# Side-chain changes in a minibinder against formiminotransferase-cyclodeaminase

The target was a formiminotransferase-cyclodeaminase from Alkaliphilus, or possibly one domain of it. Its site was a helical surface where aromatic and aliphatic side chains lay among charged and polar ones.

Target sequence: MKIADKSIDEFLEDIATKPCTPAGGCVAALCAASSSALMEMVARHTLRNKEASSEVVDFMEEVVHIAASTRKNFLAYMDKDTEAYMKVIDAKDQEGPMEEYHKDSVRVPFEMAREIFRMIDLIRKTTQDGSEILVTDGVAALLMAKVTLNTLVYHIKFNLNYVKDKKFAEHILAQLSLMADEKMPF

Starting binder, 64 residues: MYTKKEKRKMLDEAQRNVNKASDDAYDALMIDPDSTDDDIKESDDKFKQAVDEKKELAAKLAAE

Co-folded model of the target and the binder:
């Protein structure tokens, strides 16, 4: 059963009460999916404006297509994040390729971070070209994407502490610094 | 002096360059089994260069 098939209430109860999964990575994925859904809403509402230029219409049709796919991808990341986490947990009780499991716990949130990074510019353009009555929804999408990206940077840096391959870690950090320029809270 | 539409197009191209360099750096690090550490570093440097060029362009256009 996919995590996204749960009711919102059930998912949040699981987050709050279960000892291992679902956890913060799933919450980040839901936040990113919500950001994409808000961008899609702005684009779709803007397409209802009979006076929108052909350039705006073409752009917003592209945004709808991208945003619909992107929010579904983020929902799929909820299961990918959980699966990567469970491999680490299960292997602690049994011998396994722990280094690869730790690297996978970095790769999944890193892929999410890359998708959010690309989405931030798209959200900004959608909000700028979009319906003025939905500017607050566009700004909300942008803020949610930025905070989610910063959350993932912290999560990735924490998981990198378990990775022994220093060259891998250095390259991850180098690429992360180019996608997000926020200081860690600690 | 550039028009608003010209500025938008220039920034869009810079963003496409950033996205491509980011994809190449990810592919070198995560996907390509034949990538050496030097290949990955080169891709990371190109990603940094694309980001820096976008930032410089954005600053230049804002000053106009």
């Amino acid at each position: 059963m996919k995590i996204a098939d749960k009711s919102i209430d059930e998912f949040l109860e699981d987050i709050a009460t279960k000892p291992c999964t679902p956890a913060g990575g799933c919450v980040a994925a839901l936040c990113a999916a919500s950001s994409s859904a808000l961008m899609e809403m702005v684009a779709r509402h803007t397409l209802r404006n009979k006076e929108a230029s052909s350039e705006v219409v073409d752009f917003m049709e592209e945004v709808v297509h991208i945003a619909a796919s992107t929010r579904k991808n983020f929902l799929a990341y909820m299961d990918k994040d959980t699966e990567a986490y469970m491999k680490v947990i299960d292997a602690k009780d049994q011998e396994g390729p722990m280094e690869e499991y730790h690297k996978d716990s970095v790769r999944v949130p890193f892929e999410m971070a890359r998708e959010i990074f690309r989405m931030i510019d798209l959200i900004r353009k959608t909000t700028q070209d979009g319906s003025e009555i939905l500017v607050t929804d566009g700004v909300a999408a942008l803020l949610m994407a930025k905070v989610t990206l910063n959350t993932l940077v912290y999560h990735i840096k924490f998981n990198l502490n378990y990775v022994k391959d220093k060259k891998f870690a250095e390259h991850i950090l180098a690429q992360l610094s180019l996608m997000a320029d926020e200081k860690m809270p600690f | 002096m550039y028009t608003k539409k010209e500025k938008r197009k220039m920034l869009d191209e810079a963003q496409r360059n950033v996205n491509k360099a980011s994809d190449d750096a990810y592919d070198a690090l995560m996907i390509d089994p034949d990538s050496t550490d030097d290949d990955i570093k080169e891709s990371d440097d190109k990603f940094k260069q694309a980001v820096d060029e976008k930032k410089e362009l954005a600053a230049k256009l804002a000053a106009e």

The binder's first helix ran past the target's Lys125, Arg118, Phe117, Arg114 and Phe110, while its second lay along Lys167, His171, Gln175 and Leu178. All structures and outcomes here were computed, not measured in a laboratory. Each design was made from, and compared with, the best one so far, called the baseline.

1. The first design put tyrosine in place of Asp23, a first-helix residue that formed salt bridges with the target's Arg114 and Arg118. The change was predicted to diminish binding greatly. No reliable bound arrangement emerged, probably because a bulky neutral ring could not stand in for a small acid beside the arginines.

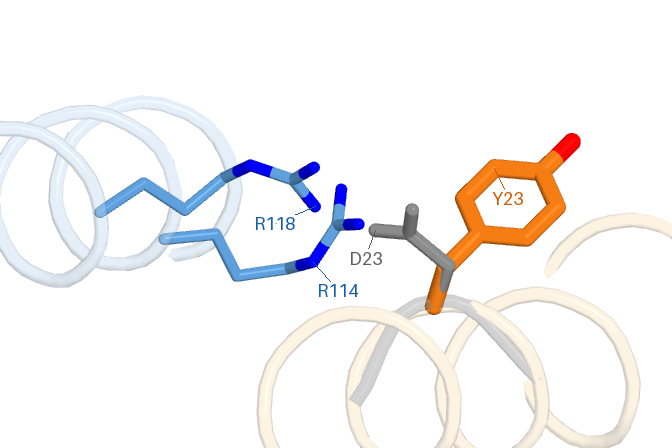
Tyrosine (orange) in place of Asp23 (gray), overlaid on the baseline pose, with the target's Arg114 and Arg118 (blue). Here and below, any dashes link polar atoms that lie close in one sampled model; the text counts only contacts that most of the models share.

2. The second helix received asparagine in place of Asp37, which touched the target's Lys167, and lysine in place of Phe47, which nestled among its Phe117, Gln175, Leu178 and Met179. This design came out far behind in the prediction and could not be placed with confidence. Burying a charge among largely nonpolar neighbors was a likely cost, although neither change was tested alone.

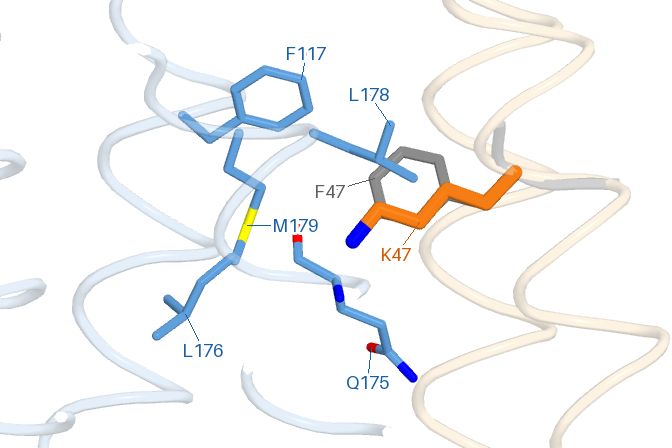
Lysine in place of Phe47, overlaid on the baseline pose, with the target's Phe117, Gln175, Leu178 and Met179.

3. Isoleucine went in place of Tyr26, and glutamine in place of Met30. The tyrosine had rested against the target's Phe110, Glu111 and Arg114, hydrogen bonding to the glutamate, and the methionine against its Arg107, Phe110 and Phe168. The pair was computed to be highly unfavorable. The binder's position became uncertain, perhaps because too much nonpolar cover over Phe110 was lost.

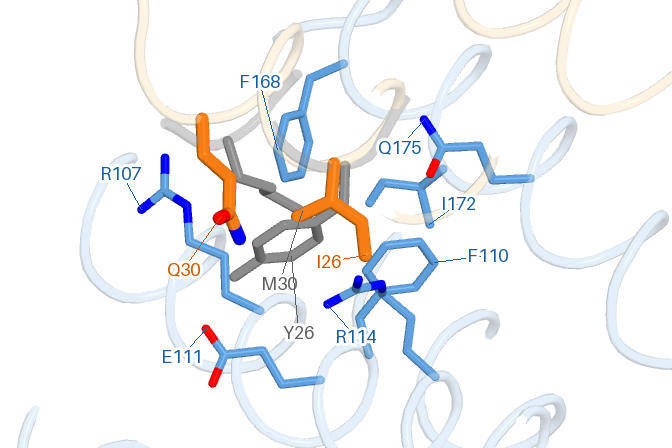
Isoleucine and glutamine in place of Tyr26 and Met30, overlaid on the baseline pose near the target's Arg107, Phe110, Glu111 and Arg114.

4. The next design had phenylalanine in place of Asn19, which lay against the target's Arg118, and isoleucine in place of Leu29, which met its Phe168, His171 and Ile172. The modelled interface deteriorated severely. With no dependable complex to inspect, the effect of the larger ring could not be separated from that of the altered branching.

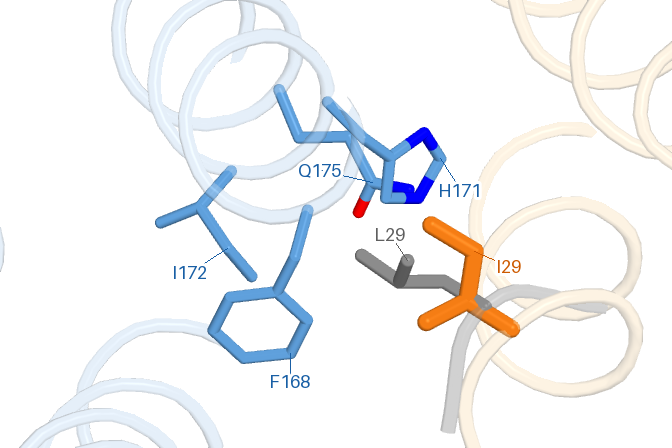
Isoleucine in place of Leu29, with the target's Phe168, His171, Ile172 and Gln175.

5. Isoleucine was put in place of Val18, which touched the target's Phe117 from the first helix. This change was predicted to improve binding and entered the baseline. Ile18 met the same ring, although the binder's Phe47 lost contact with the target's Met179. The extra carbon plausibly filled the space beside Phe117 more snugly.

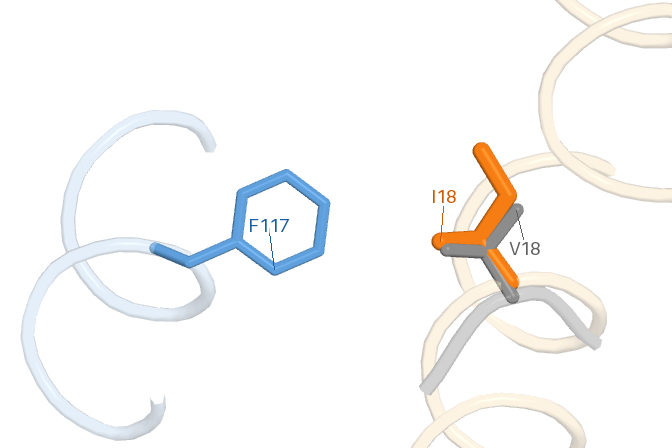
Isoleucine in place of Val18, beside the target's Phe117.

6. On the second helix, asparagine went in place of Asp44, which hydrogen bonded to the target's His171 and Gln175. The design came out ahead in the prediction and became the baseline. Asn44 kept those bonds, and the binder's Phe47 regained the target's Met179. Elsewhere, the binder's Met30 left the target's Phe168, and its Lys5 and Lys54 lost salt bridges to the target's Glu55 and Asp121. A neutral amide, able to donate as well as accept hydrogen bonds, may have been easier to bury than an acid.

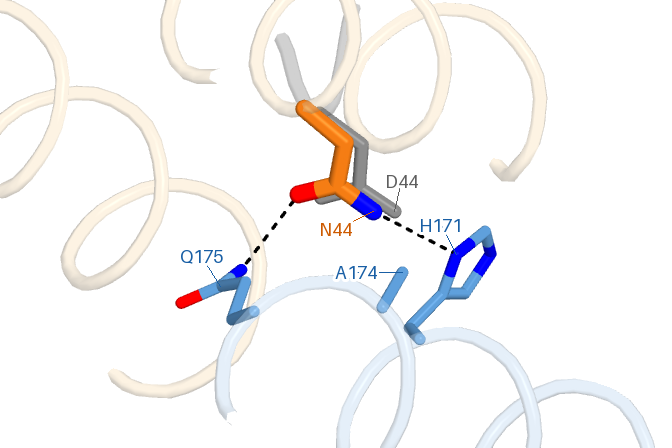
Asparagine in place of Asp44, with the target's His171, Ala174 and Gln175.

7. Isoleucine in place of Leu29 was now tried alone, with the leucine contacting the target's His171 and Ile172. It was predicted to impair binding severely, and no trustworthy pose remained. Because these side chains are isomers, shape was the likely cause: isoleucine branches nearer the backbone and may not have fitted the same space.

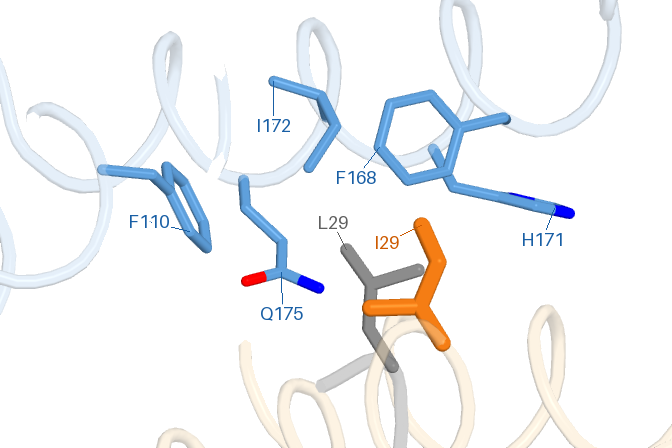
Isoleucine in place of Leu29, among the target's Phe110, Phe168, His171 and Ile172.

8. Tyrosines went in place of Arg8, which formed a salt bridge with the target's Asp129, and Ser22, which only grazed its Phe117. The combination was computed to be strongly unfavorable. Tyr8 lay against the target's Gln128, and Tyr22 against its Arg114, Phe117 and Met179. The binder's Asp12 approached the target's like-charged Asp121, while its Ala25 lost packing with Gln175 and its Asn44 lost the bond to His171. The missing salt bridge, a ring wedged into the interface, or both could have been responsible.

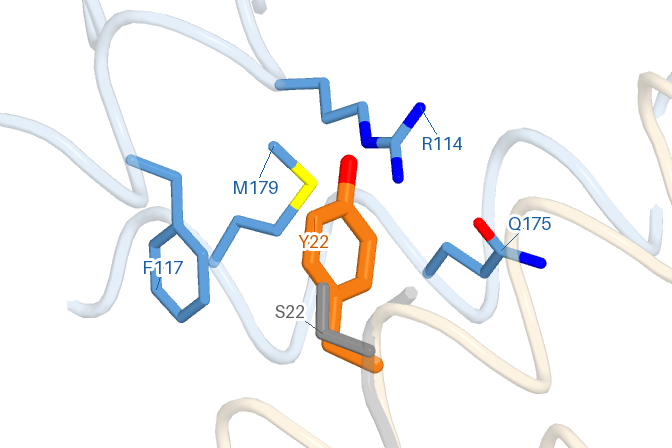
Tyrosine in place of Ser22, with the target's Arg114, Phe117, Gln175 and Met179.

9. Histidine was put in place of Tyr26, whose ring lay across the target's Phe110, Glu111 and Arg114. The design came out behind in the prediction. His26 kept these neighbors and added a hydrogen bond to Glu111, which the baseline by then lacked. That bond apparently did not make up for the smaller ring.

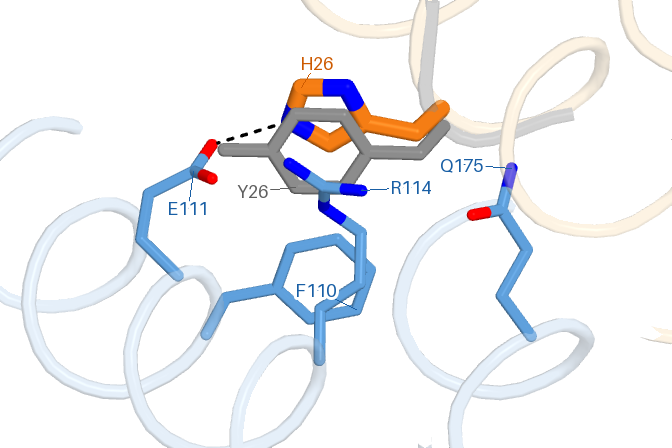
Histidine in place of Tyr26, with the target's Phe110, Glu111 and Arg114.

10. Glutamine went in place of Ile40, which leaned on the target's His171 from the second helix. This was predicted to diminish binding. Gln40 still touched the histidine and also hydrogen bonded to it, suggesting that a compact nonpolar contact was worth more here than a bond from a flexible polar chain.

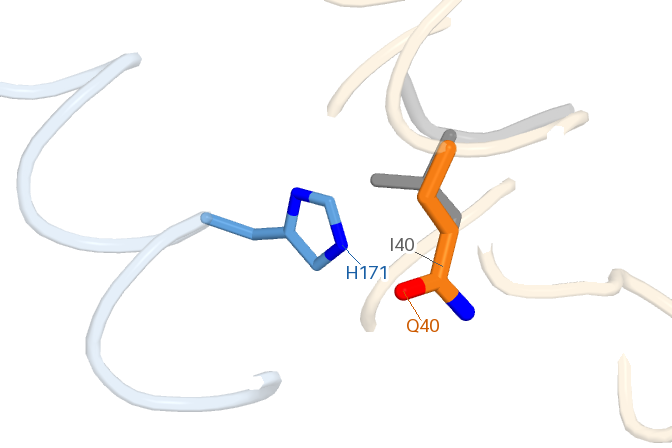
Glutamine in place of Ile40, beside the target's His171.

11. Glutamine in place of Asp37 was paired with threonine in place of Lys48. The aspartate had touched the target's Lys167 and hydrogen bonded to its His171, while the lysine lay along its Leu178. The modelled interface deteriorated sharply. The new residues kept all these contacts, and the binder's Met30 regained the target's Phe168, so the contacts did not explain the result.

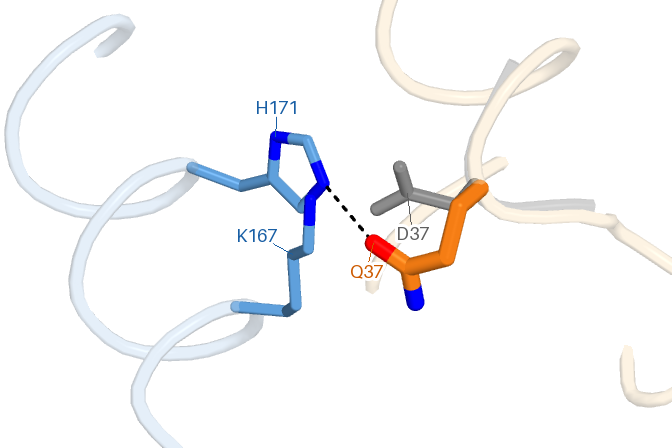
Glutamine in place of Asp37, with the target's Lys167 and His171.

12. Near the end of the first helix, phenylalanine went in place of Met30, which contacted the target's Arg107 and Phe110. The design fell far behind in the prediction. Yet Phe30 kept these partners and reached the target's Phe168 and Ile172, the binder's Leu29 recovered Phe168, and the salt bridges of its Lys5 and Lys54 returned. These gains left the outcome unexplained, though a rigid ring may have fitted less comfortably than pliable methionine.

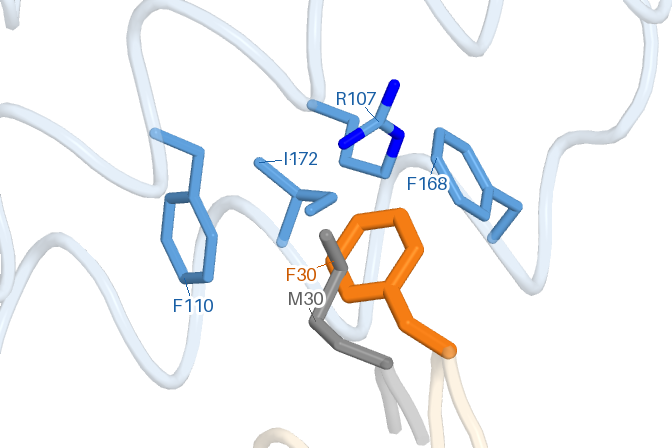
Phenylalanine in place of Met30, with the target's Arg107, Phe110, Phe168 and Ile172.

13. Threonine was tried in place of Tyr26, the ring covering the target's Phe110, Glu111 and Arg114. The change was computed to be very unfavorable, leaving no well-defined complex. Set beside the milder loss with histidine, this suggested that the surface called for a broad aromatic side chain.

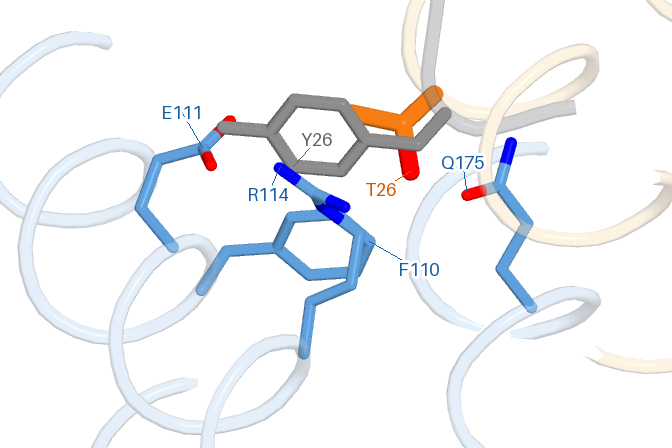
Threonine in place of Tyr26, with the target's Phe110, Glu111 and Arg114.

14. Lysine went in place of Leu29, a neighbor of the target's His171 and Ile172. It was predicted to impair binding greatly, and the binder found no convincing position. Lysine brought a charge to a mostly nonpolar patch and, like isoleucine, probably lacked the shape that let leucine fit.

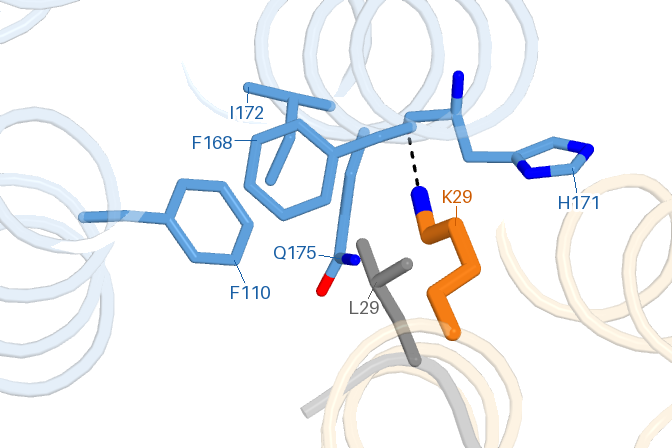
Lysine in place of Leu29, among the target's Phe110, Phe168, His171 and Ile172.

15. This design carried threonine in place of Asp23, the salt-bridge partner of the target's Arg114 and Arg118, and tryptophan in place of Lys41, which scarcely reached its His171. Together they were computed to be unfavorable. Thr23 hydrogen bonded to the arginines, Trp41 settled against the target's His171 and Ala174, and the binder's Lys54 paired with the target's Asp121. Losing the negative charge may have outweighed these gains, but the tryptophan's own effect was unknown.

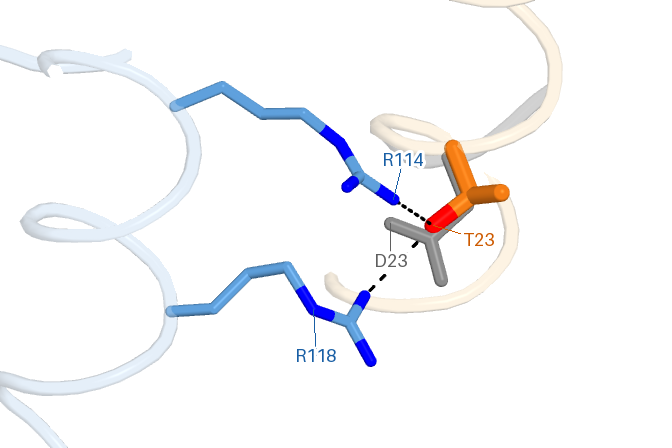
Threonine in place of Asp23, with the target's Arg114 and Arg118.

16. Glutamate went in place of Arg16, which had no lasting contact with the target, and asparagine in place of Ser22, which brushed the target's Phe117. The pair was predicted to boost binding, and both joined the baseline. Asn22 rested on Phe117 and hydrogen bonded to the target's Arg114 and Arg118, while the binder's Asp37 and Lys54 gained salt bridges to the target's Lys167 and Asp121. The asparagine's bonds offered a likely reason, although Glu16, still without a steady partner, might have helped through longer-range charge effects.

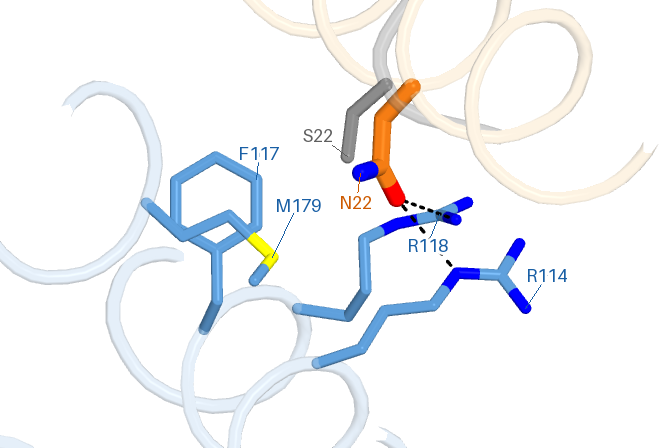
Asparagine in place of Ser22, with the target's Arg114, Phe117, Arg118 and Met179.

17. Glutamate in place of Asn22 came with leucine in place of Ala25. The asparagine had engaged the target's Arg114, Phe117 and Arg118, and the alanine sat against its Gln175, making a backbone hydrogen bond to it. The modelled interface deteriorated badly, and the binding geometry became unreliable. Either larger side chain could have crowded this stretch.

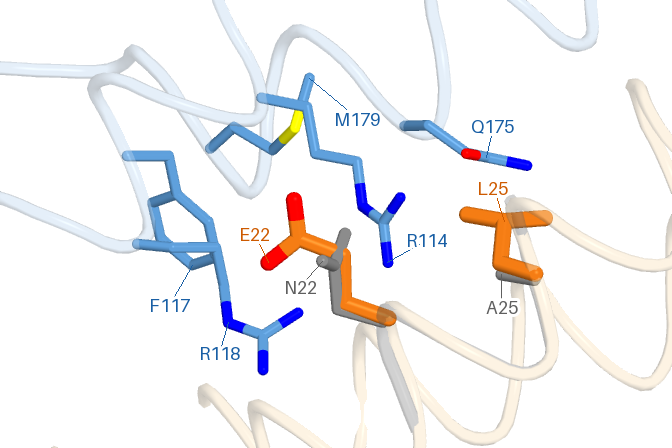
Glutamate and leucine in place of Asn22 and Ala25, overlaid on the baseline pose near the target's Arg114, Phe117, Arg118 and Gln175.

18. Glutamate was put in place of Ala25, the close neighbor of the target's Gln175, with no other change. The design came out far behind in the prediction, without a credible bound pose. The helix probably passed too near the target here to admit a long side chain, particularly a charged one.

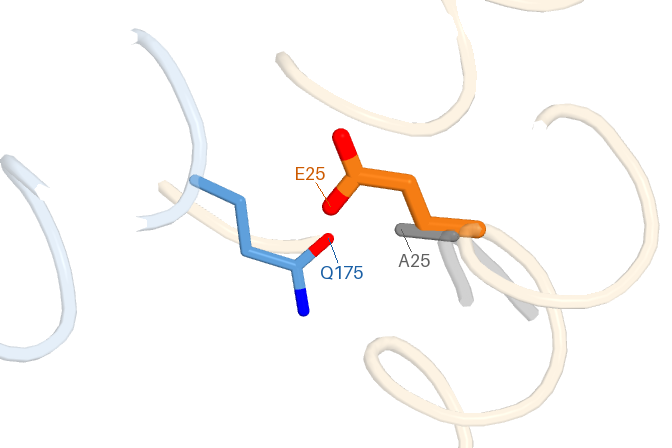
Glutamate in place of Ala25, beside the target's Gln175.

Design 16 was the best overall and came out far ahead of the starting binder in the prediction, with a confidently modelled interface. It carried glutamate in place of Arg16, isoleucine in place of Val18, and asparagines in place of Ser22 and Asp44.

Final binder: MYTKKEKRKMLDEAQENINKANDDAYDALMIDPDSTDDDIKESNDKFKQAVDEKKELAAKLAAE

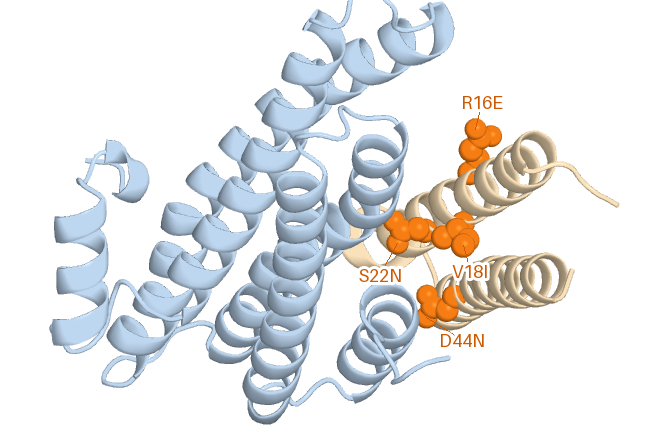
The final complex, with the target pale blue, the binder pale orange and the side chains that differ from the start as orange spheres.

Against this target, the predictions favored closely fitted nonpolar side chains on the binder: isoleucine at 18 beside the target's Phe117, tyrosine at 26 and methionine at 30 over its Phe110, and leucine at 29 and isoleucine at 40 around its His171. Position 25 was best left as a small alanine. Phenylalanine at 47 appeared to suit the patch around the target's Leu178, although it was changed only as part of a pair.

Among polar contacts, the predictions favored aspartate at 23 facing the target's Arg114 and Arg118, and asparagine at 44 facing its His171 and Gln175. Paired changes also supported asparagine at 22 together with glutamate at 16 and, less directly, keeping the binder's Arg8, Asp37 and Lys48. The changes to avoid were loss of the acid at 23, bulk at 25 and probably 22, a smaller side chain at 26, altered branching or charge at 29, phenylalanine at 30, and polar replacements at 40 and probably 47. Added contacts alone did not ensure better predicted binding.